# An Antibody Fv Against an SCP Domain-Containing Protein

Let's begin with a tryptophan. It sat in a target loop, next to an aspartate and near a helix bearing a lysine and an arginine, so one small patch offered an aromatic surface and both kinds of charge. The target was an SCP domain-containing protein from Betaproteobacteria, possibly just one domain of it, and the binder was an antibody Fv.

Here is the target: MNHRIAPVTLAFFSAIAVAQDRPRSADEQLIRMVNAYRVEQGLNPVASSPSLTQVAVDHVKDLERMPPNGQCNNHSWSSAGDWTSCCYTADHAQARCMWDKPREITGGVYRGNGYEIAHHGSGVTPETALRGWQSSSGHNSVIVNNGKWADVHWKAIGAAVSEHYAVVWFGKEADPAIGR

And here is the starting Fv: VH: EVQLQQSGPELVQPGASVKISCKTSGYSSDYYNYHWVKQSHGKSLEWIGGILRYSDITSYKQSFKDKATLTVDKSSSTAYMELNSLTSEDSAVYYCATNRHRYWGQGTLVTVSA VL: DILLTQSPAILSVSPGERVSFSCRASQSIGNYLHWFQQRINGSPRLLIEYASKLASGIPSRFSGSGSGTDFTLTINSVESEDIADYYCQQTDQLPLTFGSGTKLEIK

Predicted structure:
Amino acid sequence: MNHRIAPVTLAFFSAIAVAQDRPRSADEQLIRMVNAYRVEQGLNPVASSPSLTQVAVDHVKDLERMPPNGQCNNHSWSSAGDWTSCCYTADHAQARCMWDKPREITGGVYRGNGYEIAHHGSGVTPETALRGWQSSSGHNSVIVNNGKWADVHWKAIGAAVSEHYAVVWFGKEADPAIGR
Amino acid sequence: EVQLQQSGPELVQPGASVKISCKTSGYSSDYYNYHWVKQSHGKSLEWIGGILRYSDITSYKQSFKDKATLTVDKSSSTAYMELNSLTSEDSAVYYCATNRHRYWGQGTLVTVSA
Amino acid sequence: DILLTQSPAILSVSPGERVSFSCRASQSIGNYLHWFQQRINGSPRLLIEYASKLASGIPSRFSGSGSGTDFTLTINSVESEDIADYYCQQTDQLPLTFGSGTKLEIK
């Protein structure tokens, strides 16, 4: 009869072993996977943006603590944090809220508009989020610049992954914080 | 409610350095990015710089780039500003504030003796 | 750097009067203009953000207007607790800048 129960408690900490001896955090892994998908589609990879990742991290934190409901979708921001709140609806009436978040969150470091795709689920991973977006024509078009996004050239990408959410932020301007 | 508590007043000699702390407390204290502001006696407010807590991205007004260093201790939600090579022109009240300037610390008086 | 010019330097009014504070930017800043109150020995207090949005907990007698280069803070009916210095701030671009302030006095 084995008495190996005690190591299970240490496995809580080793559950982040996905970050221990493997590729970087799930945020970085999501960026790499999105870029790999873009390259498969004949597009250039988008430069990783610390500024847009800051926006993404703040947003998944808010979504986890203050989940939106009703007409407010996962592009919504609660009033609980250091940002302008908004109820983002499917008709995109609150698009300015999204566009302005990089400037607002970074305190003016990133002055370009931001554009978000969001994924909600249980046990979210970079892989499940990307697969979900690939199967959604609207989300996929943002990633691979199809449809109304065909004339857009992304110059900045940020991402964050949490237990129930993943978000990717794109920008049309280069991040001035790269190399800082 | 969020509160920013700054370290106490500093009386220092020219050429010295000081490190001012700004601790965020209250619900969701880990949401905040920080800015620092100087107010000389009888004068307006002057932005020094800002720092993003997750990415550690800093920004500085050019005149403070070699004067001030901003850092954040994420585990304690405490922002720091170090001022180096102090002169009498650095005598002022220094404020920390959250990124959108909704919450301000009480100010830290720095006096550089002649 | 964006210069914010506040005028006048001092406003002296009676209780209950309407008062307006002017802030002019050296270039267009859209609506990225915010207003602060600072009482004697106090920290700045956010009143208005994005030109016209009343900050949480601020009395409705305060309002803001303007866009581009010309901005106004208005107190509809001044109260004795409104004795303070008032500053505008722009956040359109770095470095962030403040105006020189307007002192409000009550006669």
């Amino acid at each position: 009869m084995n008495h190996r129960i005690a190591p299970v408690t240490l496995a809580f900490f080793s559950a982040i072993a996905v970050a221990q001896d493997r590729p970087r955090s799930a945020d970085e892994q999501l960026i790499r996977m999105v870029n790999a998908y873009r390259v498969e589609q004949g597009l250039n990879p988008v430069a990783s943006s610390p500024s847009l990742t800051q926006v993404a991290v703040d947003h998944v934190k808010d979504l986890e603590r203050m989940p939106p409901n009703g007409q407010c979708n996962n592009h919504s921001w609660s009033s609980a944090g250091d940002w302008t709140s908004c109820c983002y609806t499917a008709d995109h009436a609150q698009a300015r809220c999204m566009w302005d978040k990089p400037r607002e969150i970074t305190g003016g470091v990133y002055r370009g508009n931001g554009y978000e795709i969001a994924h909600h689920g249980s046990g979210v991973t970079p892989e499940t989020a990307l697969r979900g977006w690939q199967s959604s024509s609207g989300h996929n078009s943002v990633i691979v610049n199809n449809g109304k996004w065909a004339d857009v050239h992304w110059k900045a990408i940020g991402a964050a992954v949490s237990e129930h959410y993943a978000v990717v932020w794109f920008g049309k301007e280069a991040d001035p914080a790269i190399g800082r | 409610e969020v509160q920013l508590q700054q370290s106490g007043p500093e009386l220092v000699q020219p050429g010295a350095s000081v490190k001012i702390s700004c601790k965020t407390s209250g619900y969701s204290s880990d949401y905040y990015n920080y800015h620092w502001v100087k107010q000389s006696h009888g004068k307006s407010l002057e932005w020094i710089g800002g720092i993003l807590r997750y990415s550690d991205i800093t920004s500085y007004k050019q005149s403070f780039k070699d004067k001030a260093t901003l850092t954040v201790d994420k585990s304690s939600s405490t922002a720091y500003m170090e001022l180096n090579s102090l002169t009498s022109e650095d005598s002022a009240v220094y404020y920390c504030a959250t990124n959108r300037h909704r919450y301000w610390g009480q100010g830290t008086l720095v006096t550089v003796s002649a | 750097d964006i210069l914010l010019t506040q005028s006048p330097a001092i406003l002296s009014v009676s209780p209950g009067e309407r008062v307006s504070f002017s802030c002019r930017a050296s270039q267009s800043i859209g609506n990225y203009l915010h207003w602060f109150q600072q009482r004697i020995n106090g920290s700045p207090r956010l009143l208005i953000e994005y030109a016209s949005k009343l900050a949480s907990g601020i009395p409705s007698r305060f309002s803001g207007s303007g866009s581009g280069t010309d901005f106004t803070l208005t107190i509809n009916s001044v109260e004795s607790e409104d004795i303070a210095d008032y500053y505008c701030q722009q956040t359109d671009q770095l470095p962030l800048t403040f105006g020189s302030g307007t002192k409000l006095e009550i006669k």

All structures and binding effects came from computation, and none was measured. Numbering runs sequentially along each chain, not by an antibody scheme.

Our tryptophan was W83, in the target's S79–T84 loop, which heavy-chain CDR-H1 and CDR-H3 gripped. CDR-H2 lay against the target helix around Q54, while the light chain faced target R103 through R111. Each variant was built on, and compared with, the best design so far, which I'll call the parent.

## Heavy-chain Y32F and light-chain D92V

With heavy-chain Y32F and light-chain D92V made together, the Fv was predicted to bind worse. In CDR-H1, phenylalanine rested on target D82 just as tyrosine had. In CDR-L3, the aspartate had formed salt bridges with target R103 and R111, plus a backbone hydrogen bond to R111. Valine managed only a backbone bond to R103. Removing a negative charge beside those arginines seemed the likelier cost, though the pairing left that unproven.

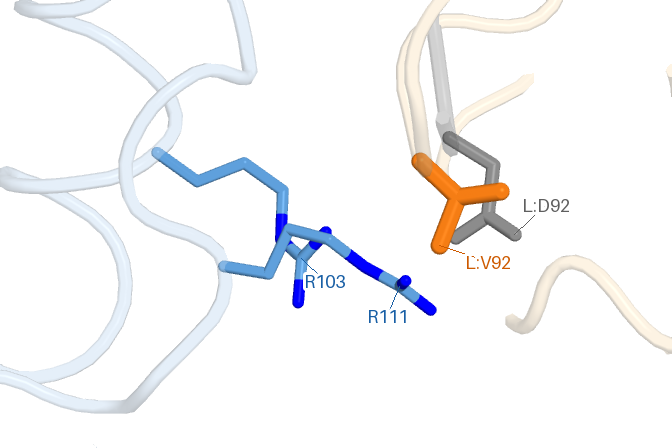
Light-chain D92V near target R103 and R111, with the old side chain gray, the new one orange and target residues blue. The close-ups each come from a single predicted structure, whose polar contacts are dashed; the description keeps to bonds found in a majority of the models.

## Heavy-chain L52Y and R102L

Heavy-chain L52Y with R102L was strongly unfavorable for predicted binding. The CDR-H2 leucine had packed against target Q54 and T106. Tyrosine did too, adding hydrogen bonds to the backbone of T106 and G107. In CDR-H3, R102 had only grazed target G81, and leucine found no lasting partner.

But the pose moved. New bonds formed elsewhere, while heavy-chain D30 lost its backbone bond to target K61, and heavy-chain N33 its bond to target I105. Perhaps the larger ring could fit only by displacing the Fv.

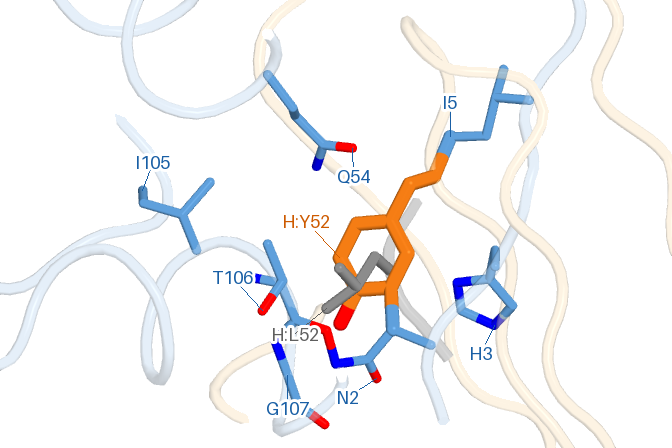
Heavy-chain L52Y with target Q54, I105, T106 and G107.

## Heavy-chain Y32L and light-chain K53R

Heavy-chain Y32L plus light-chain K53R probably impaired binding, and by a large computed margin. Leucine still lay against target D82, and the CDR-L2 arginine packed against and hydrogen-bonded to target T84, which lysine had merely brushed. That looks attractive locally. Yet despite other gains, heavy-chain D30 lost its salt bridge to target K61, and heavy-chain T58 its backbone bond to target R180. Those more distant losses may have outweighed the new contacts.

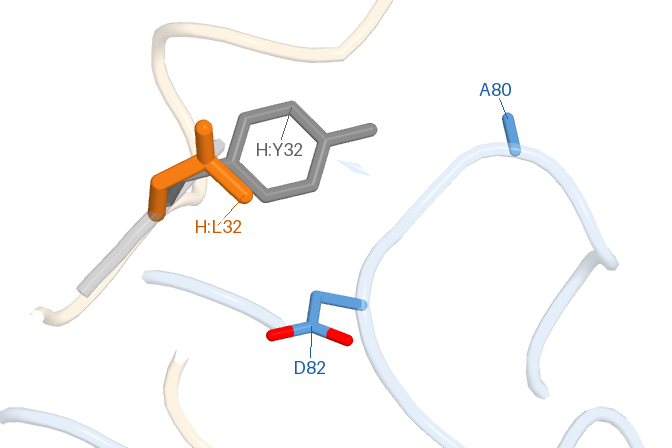
Heavy-chain Y32L beside target A80 and D82.

## Heavy-chain D30Y and Y54V

When heavy-chain D30Y and Y54V were combined, the Fv was expected to bind far worse. The CDR-H1 aspartate had paired with target K61 and R65, whereas the uncharged tyrosine hardly reached K61. In CDR-H2, valine stayed against target Q54 and V57 but gave up tyrosine's hydrogen bond to D27 and its packing on T53. Neighboring heavy-chain Y31 and L52 also lost some packing. Either the missing charge or the missing ring could have been responsible.

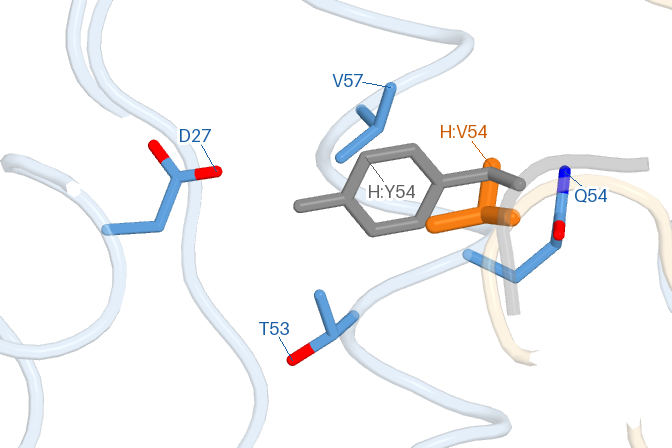
Heavy-chain Y54V with target D27, T53, Q54 and V57.

## Heavy-chain T98K

Heavy-chain T98K, on its own, was highly unfavorable for modelled binding. This CDR-H3 threonine had made only glancing contact with target D82, and you might expect a lysine to find a salt bridge there. Instead, the complex could no longer be placed with confidence, leaving no contacts to interpret. My guess is that the base of the loop had no room for a long, charged side chain.

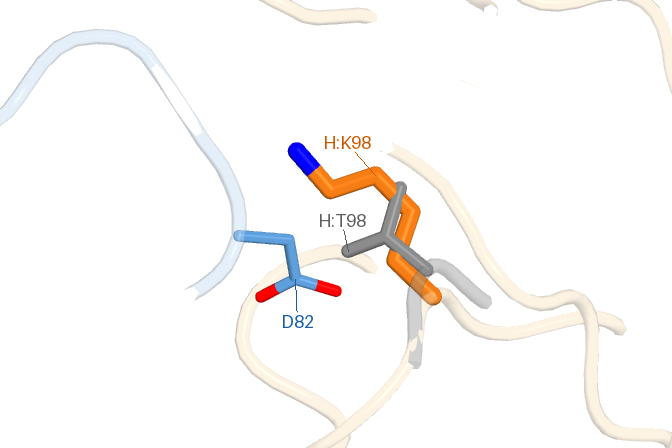
Heavy-chain T98K and target D82.

## Heavy-chain Y31W and N33L

Heavy-chain Y31W with N33L was predicted to impair binding severely. Both sat in CDR-H1. Tyrosine had covered target K61, R65, A80, G81 and W83, and tryptophan covered much the same patch, trading A80 for D58. Leucine leaned on target T106 but could not reproduce asparagine's hydrogen bond to the I105 backbone. Heavy-chain N99 lost its bond to that backbone too, so stranded polar groups may have hurt, as may the extra bulk.

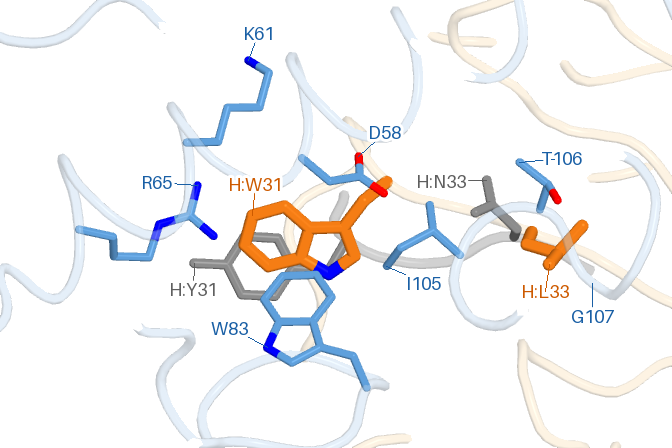
Heavy-chain Y31W and N33L with target D58, K61, R65, W83, I105 and T106.

## Light-chain Y32A and D92N

Given light-chain Y32A and D92N, the Fv was computed to bind much worse. The CDR-L1 tyrosine had lain against target R103, and alanine made no stable contact. Asparagine lost the salt bridges to target R103 and R111, retaining just a faint touch on R111. An arginine welcomes both an aromatic face and a carboxylate, and this variant plausibly suffered from withdrawing both at once.

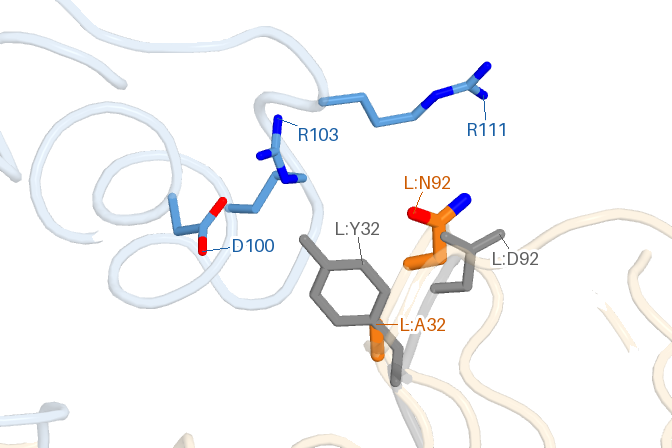
Light-chain Y32A and D92N with target D100, R103 and R111.

## Heavy-chain D30E and light-chain T91L

Heavy-chain D30E with light-chain T91L was unfavorable for predicted binding. Glutamate kept the salt bridge to target R65 but lost aspartate's hold on K61. In CDR-L3, leucine skimmed target R103 much as threonine had. Elsewhere, CDR-H1 gained contacts, while heavy-chain R100 lost its backbone bond to target D82. The charge was conserved, so side-chain length may have mattered. The parent was still the starting Fv.

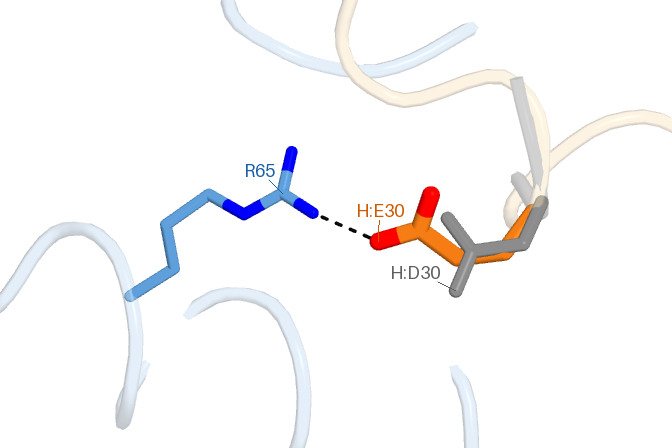
Heavy-chain D30E near target R65, with the old binder laid onto the new pose.

## Light-chain L96Y

Light-chain L96Y probably improved binding, according to the prediction. The CDR-L3 leucine had had no consistent target contact, but tyrosine reached across and hydrogen-bonded to the backbone of target G107. Glycine leaves its backbone accessible, which presumably suited a long ring with a polar tip. Since this change came alone, we can give it the credit. It was carried forward into the new parent.

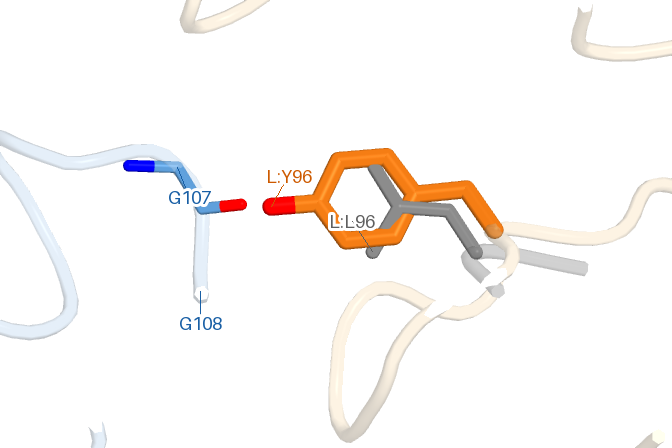
Light-chain L96Y beside target G107 and G108.

## Heavy-chain Y31L and R53N

With heavy-chain Y31L and R53N in place, the Fv was expected to bind better. Leucine covered less than tyrosine had, but still packed against target K61 and W83. In CDR-H2, arginine had put a positive charge close to K61. Asparagine removed it and hydrogen-bonded to target Q54, although heavy-chain D30 lost its backbone bond to K61. Relief of repulsion was a reasonable explanation, but neither change was tested alone. Both joined the parent.

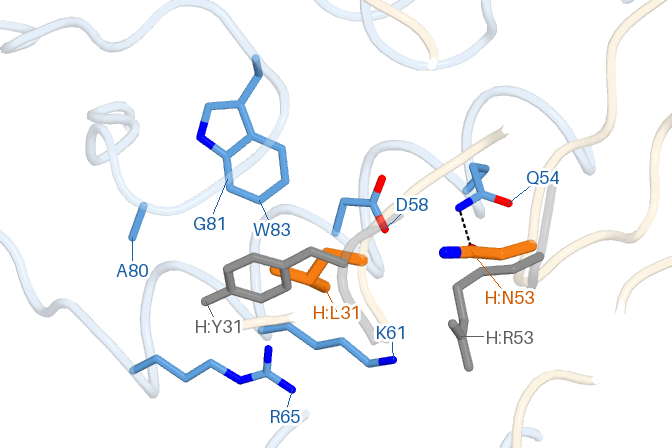
Heavy-chain Y31L and R53N with target Q54, K61, R65 and W83.

## Light-chain D92N and Y96F

Light-chain D92N with Y96F was unfavorable for computed binding. Asparagine made backbone hydrogen bonds to target R103 and R111, but no salt bridges. Phenylalanine packed against target G107, without the hydroxyl that had bonded to the G107 and G108 backbone in this parent. Either loss could have counted, though every variant that removed the charge of light-chain D92 fared worse.

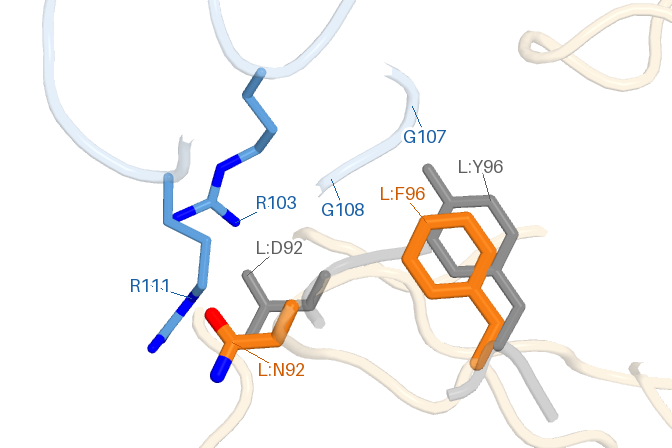
Light-chain D92N and Y96F with target R103, G107, G108 and R111.

## Heavy-chain S28N and N99K

Heavy-chain S28N plus N99K was predicted to improve binding. In CDR-H1, asparagine preserved the hydrogen bond that serine had made to target R65. In CDR-H3, lysine abandoned the old bonds to the backbone of target E104 and I105. It reached the S79 backbone instead and lay along D82, keeping its own backbone bond to that residue.

Heavy-chain L31 and Y32 also gained contacts around target A80 and G81. A positive side chain may have suited this aspartate-bearing loop, but the credit belonged to the pair, and both were carried forward.

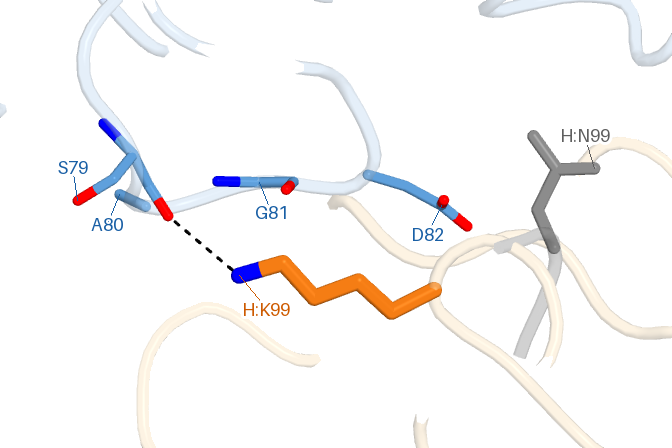
Heavy-chain N99K along target S79, A80, G81 and D82, with the old binder laid onto the new pose.

## Light-chain Y50W and Y96F

With light-chain Y50W and Y96F, the Fv was modelled to bind about equally well. In this parent, the CDR-L2 tyrosine only brushed target T84 and E104, and tryptophan brushed T84 alone. Phenylalanine lost the hydrogen bond to target G107 but kept the packing, and heavy-chain T58 lost its bond to target R180.

So the ring at light-chain 96 may have mattered more than its hydroxyl, which would point to D92N as the trouble in the earlier pairing. The parent stayed unchanged.

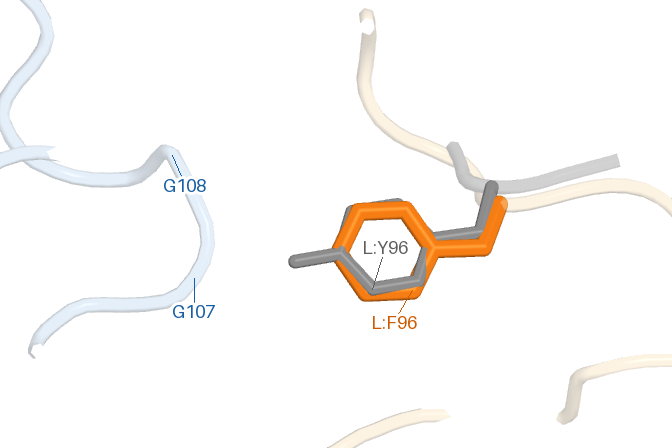
Light-chain Y96F beside target G107 and G108.

## Light-chain Y50G

Light-chain Y50G was essentially neutral for predicted binding. Glycine gave up the marginal contacts with target T84 and E104, and the bond from heavy-chain T58 to target R180 disappeared again. Removing a whole ring mattered little, suggesting that this position contributed little in this parent. The change was not kept.

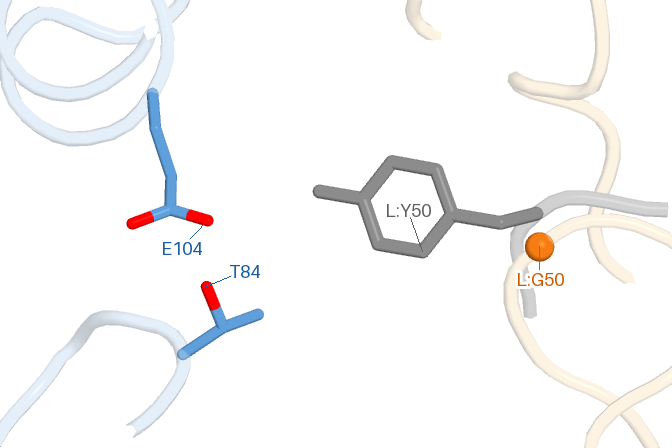
Light-chain Y50G near target T84 and E104.

## What this target wanted

The best design carried heavy-chain S28N, Y31L, R53N and N99K, with light-chain L96Y. It was predicted to bind far better than the starting Fv, with a confidently modelled interface.

Here is its sequence: VH: EVQLQQSGPELVQPGASVKISCKTSGYNSDLYNYHWVKQSHGKSLEWIGGILNYSDITSYKQSFKDKATLTVDKSSSTAYMELNSLTSEDSAVYYCATKRHRYWGQGTLVTVSA VL: DILLTQSPAILSVSPGERVSFSCRASQSIGNYLHWFQQRINGSPRLLIEYASKLASGIPSRFSGSGSGTDFTLTINSVESEDIADYYCQQTDQLPYTFGSGTKLEIK

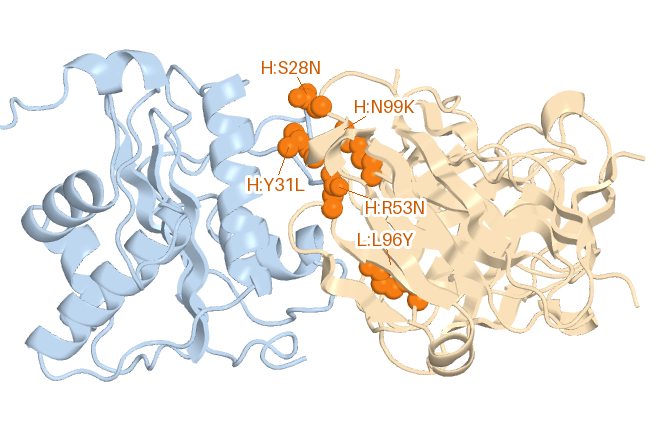
The final complex, with the target pale blue, the binder pale orange and side chains that differ from the start as orange spheres.

Remember that most changes came in pairs, so these preferences were largely inferred. Facing the target's basic patches, the predictions favored aspartates: heavy-chain D30 for K61 and R65, and light-chain D92 for R103, supported by the ring of light-chain Y32. Around target D82 and W83, they favored positive heavy-chain K99 and R100, with heavy-chain L31 and Y32 packing alongside. Heavy-chain L52, Y54 and S55 held the Q54 helix, and polar heavy-chain N33 met the I105 backbone. Target G107 suited an aromatic ring at light-chain 96, while light-chain 50 tolerated very different sizes.

The predictions argued against neutralizing either aspartate, lengthening heavy-chain D30, leaving a positive charge at heavy-chain 53 or putting lysine at heavy-chain 98. They also counseled caution with bigger rings at heavy-chain 31 and 52, where new local contacts came with losses elsewhere.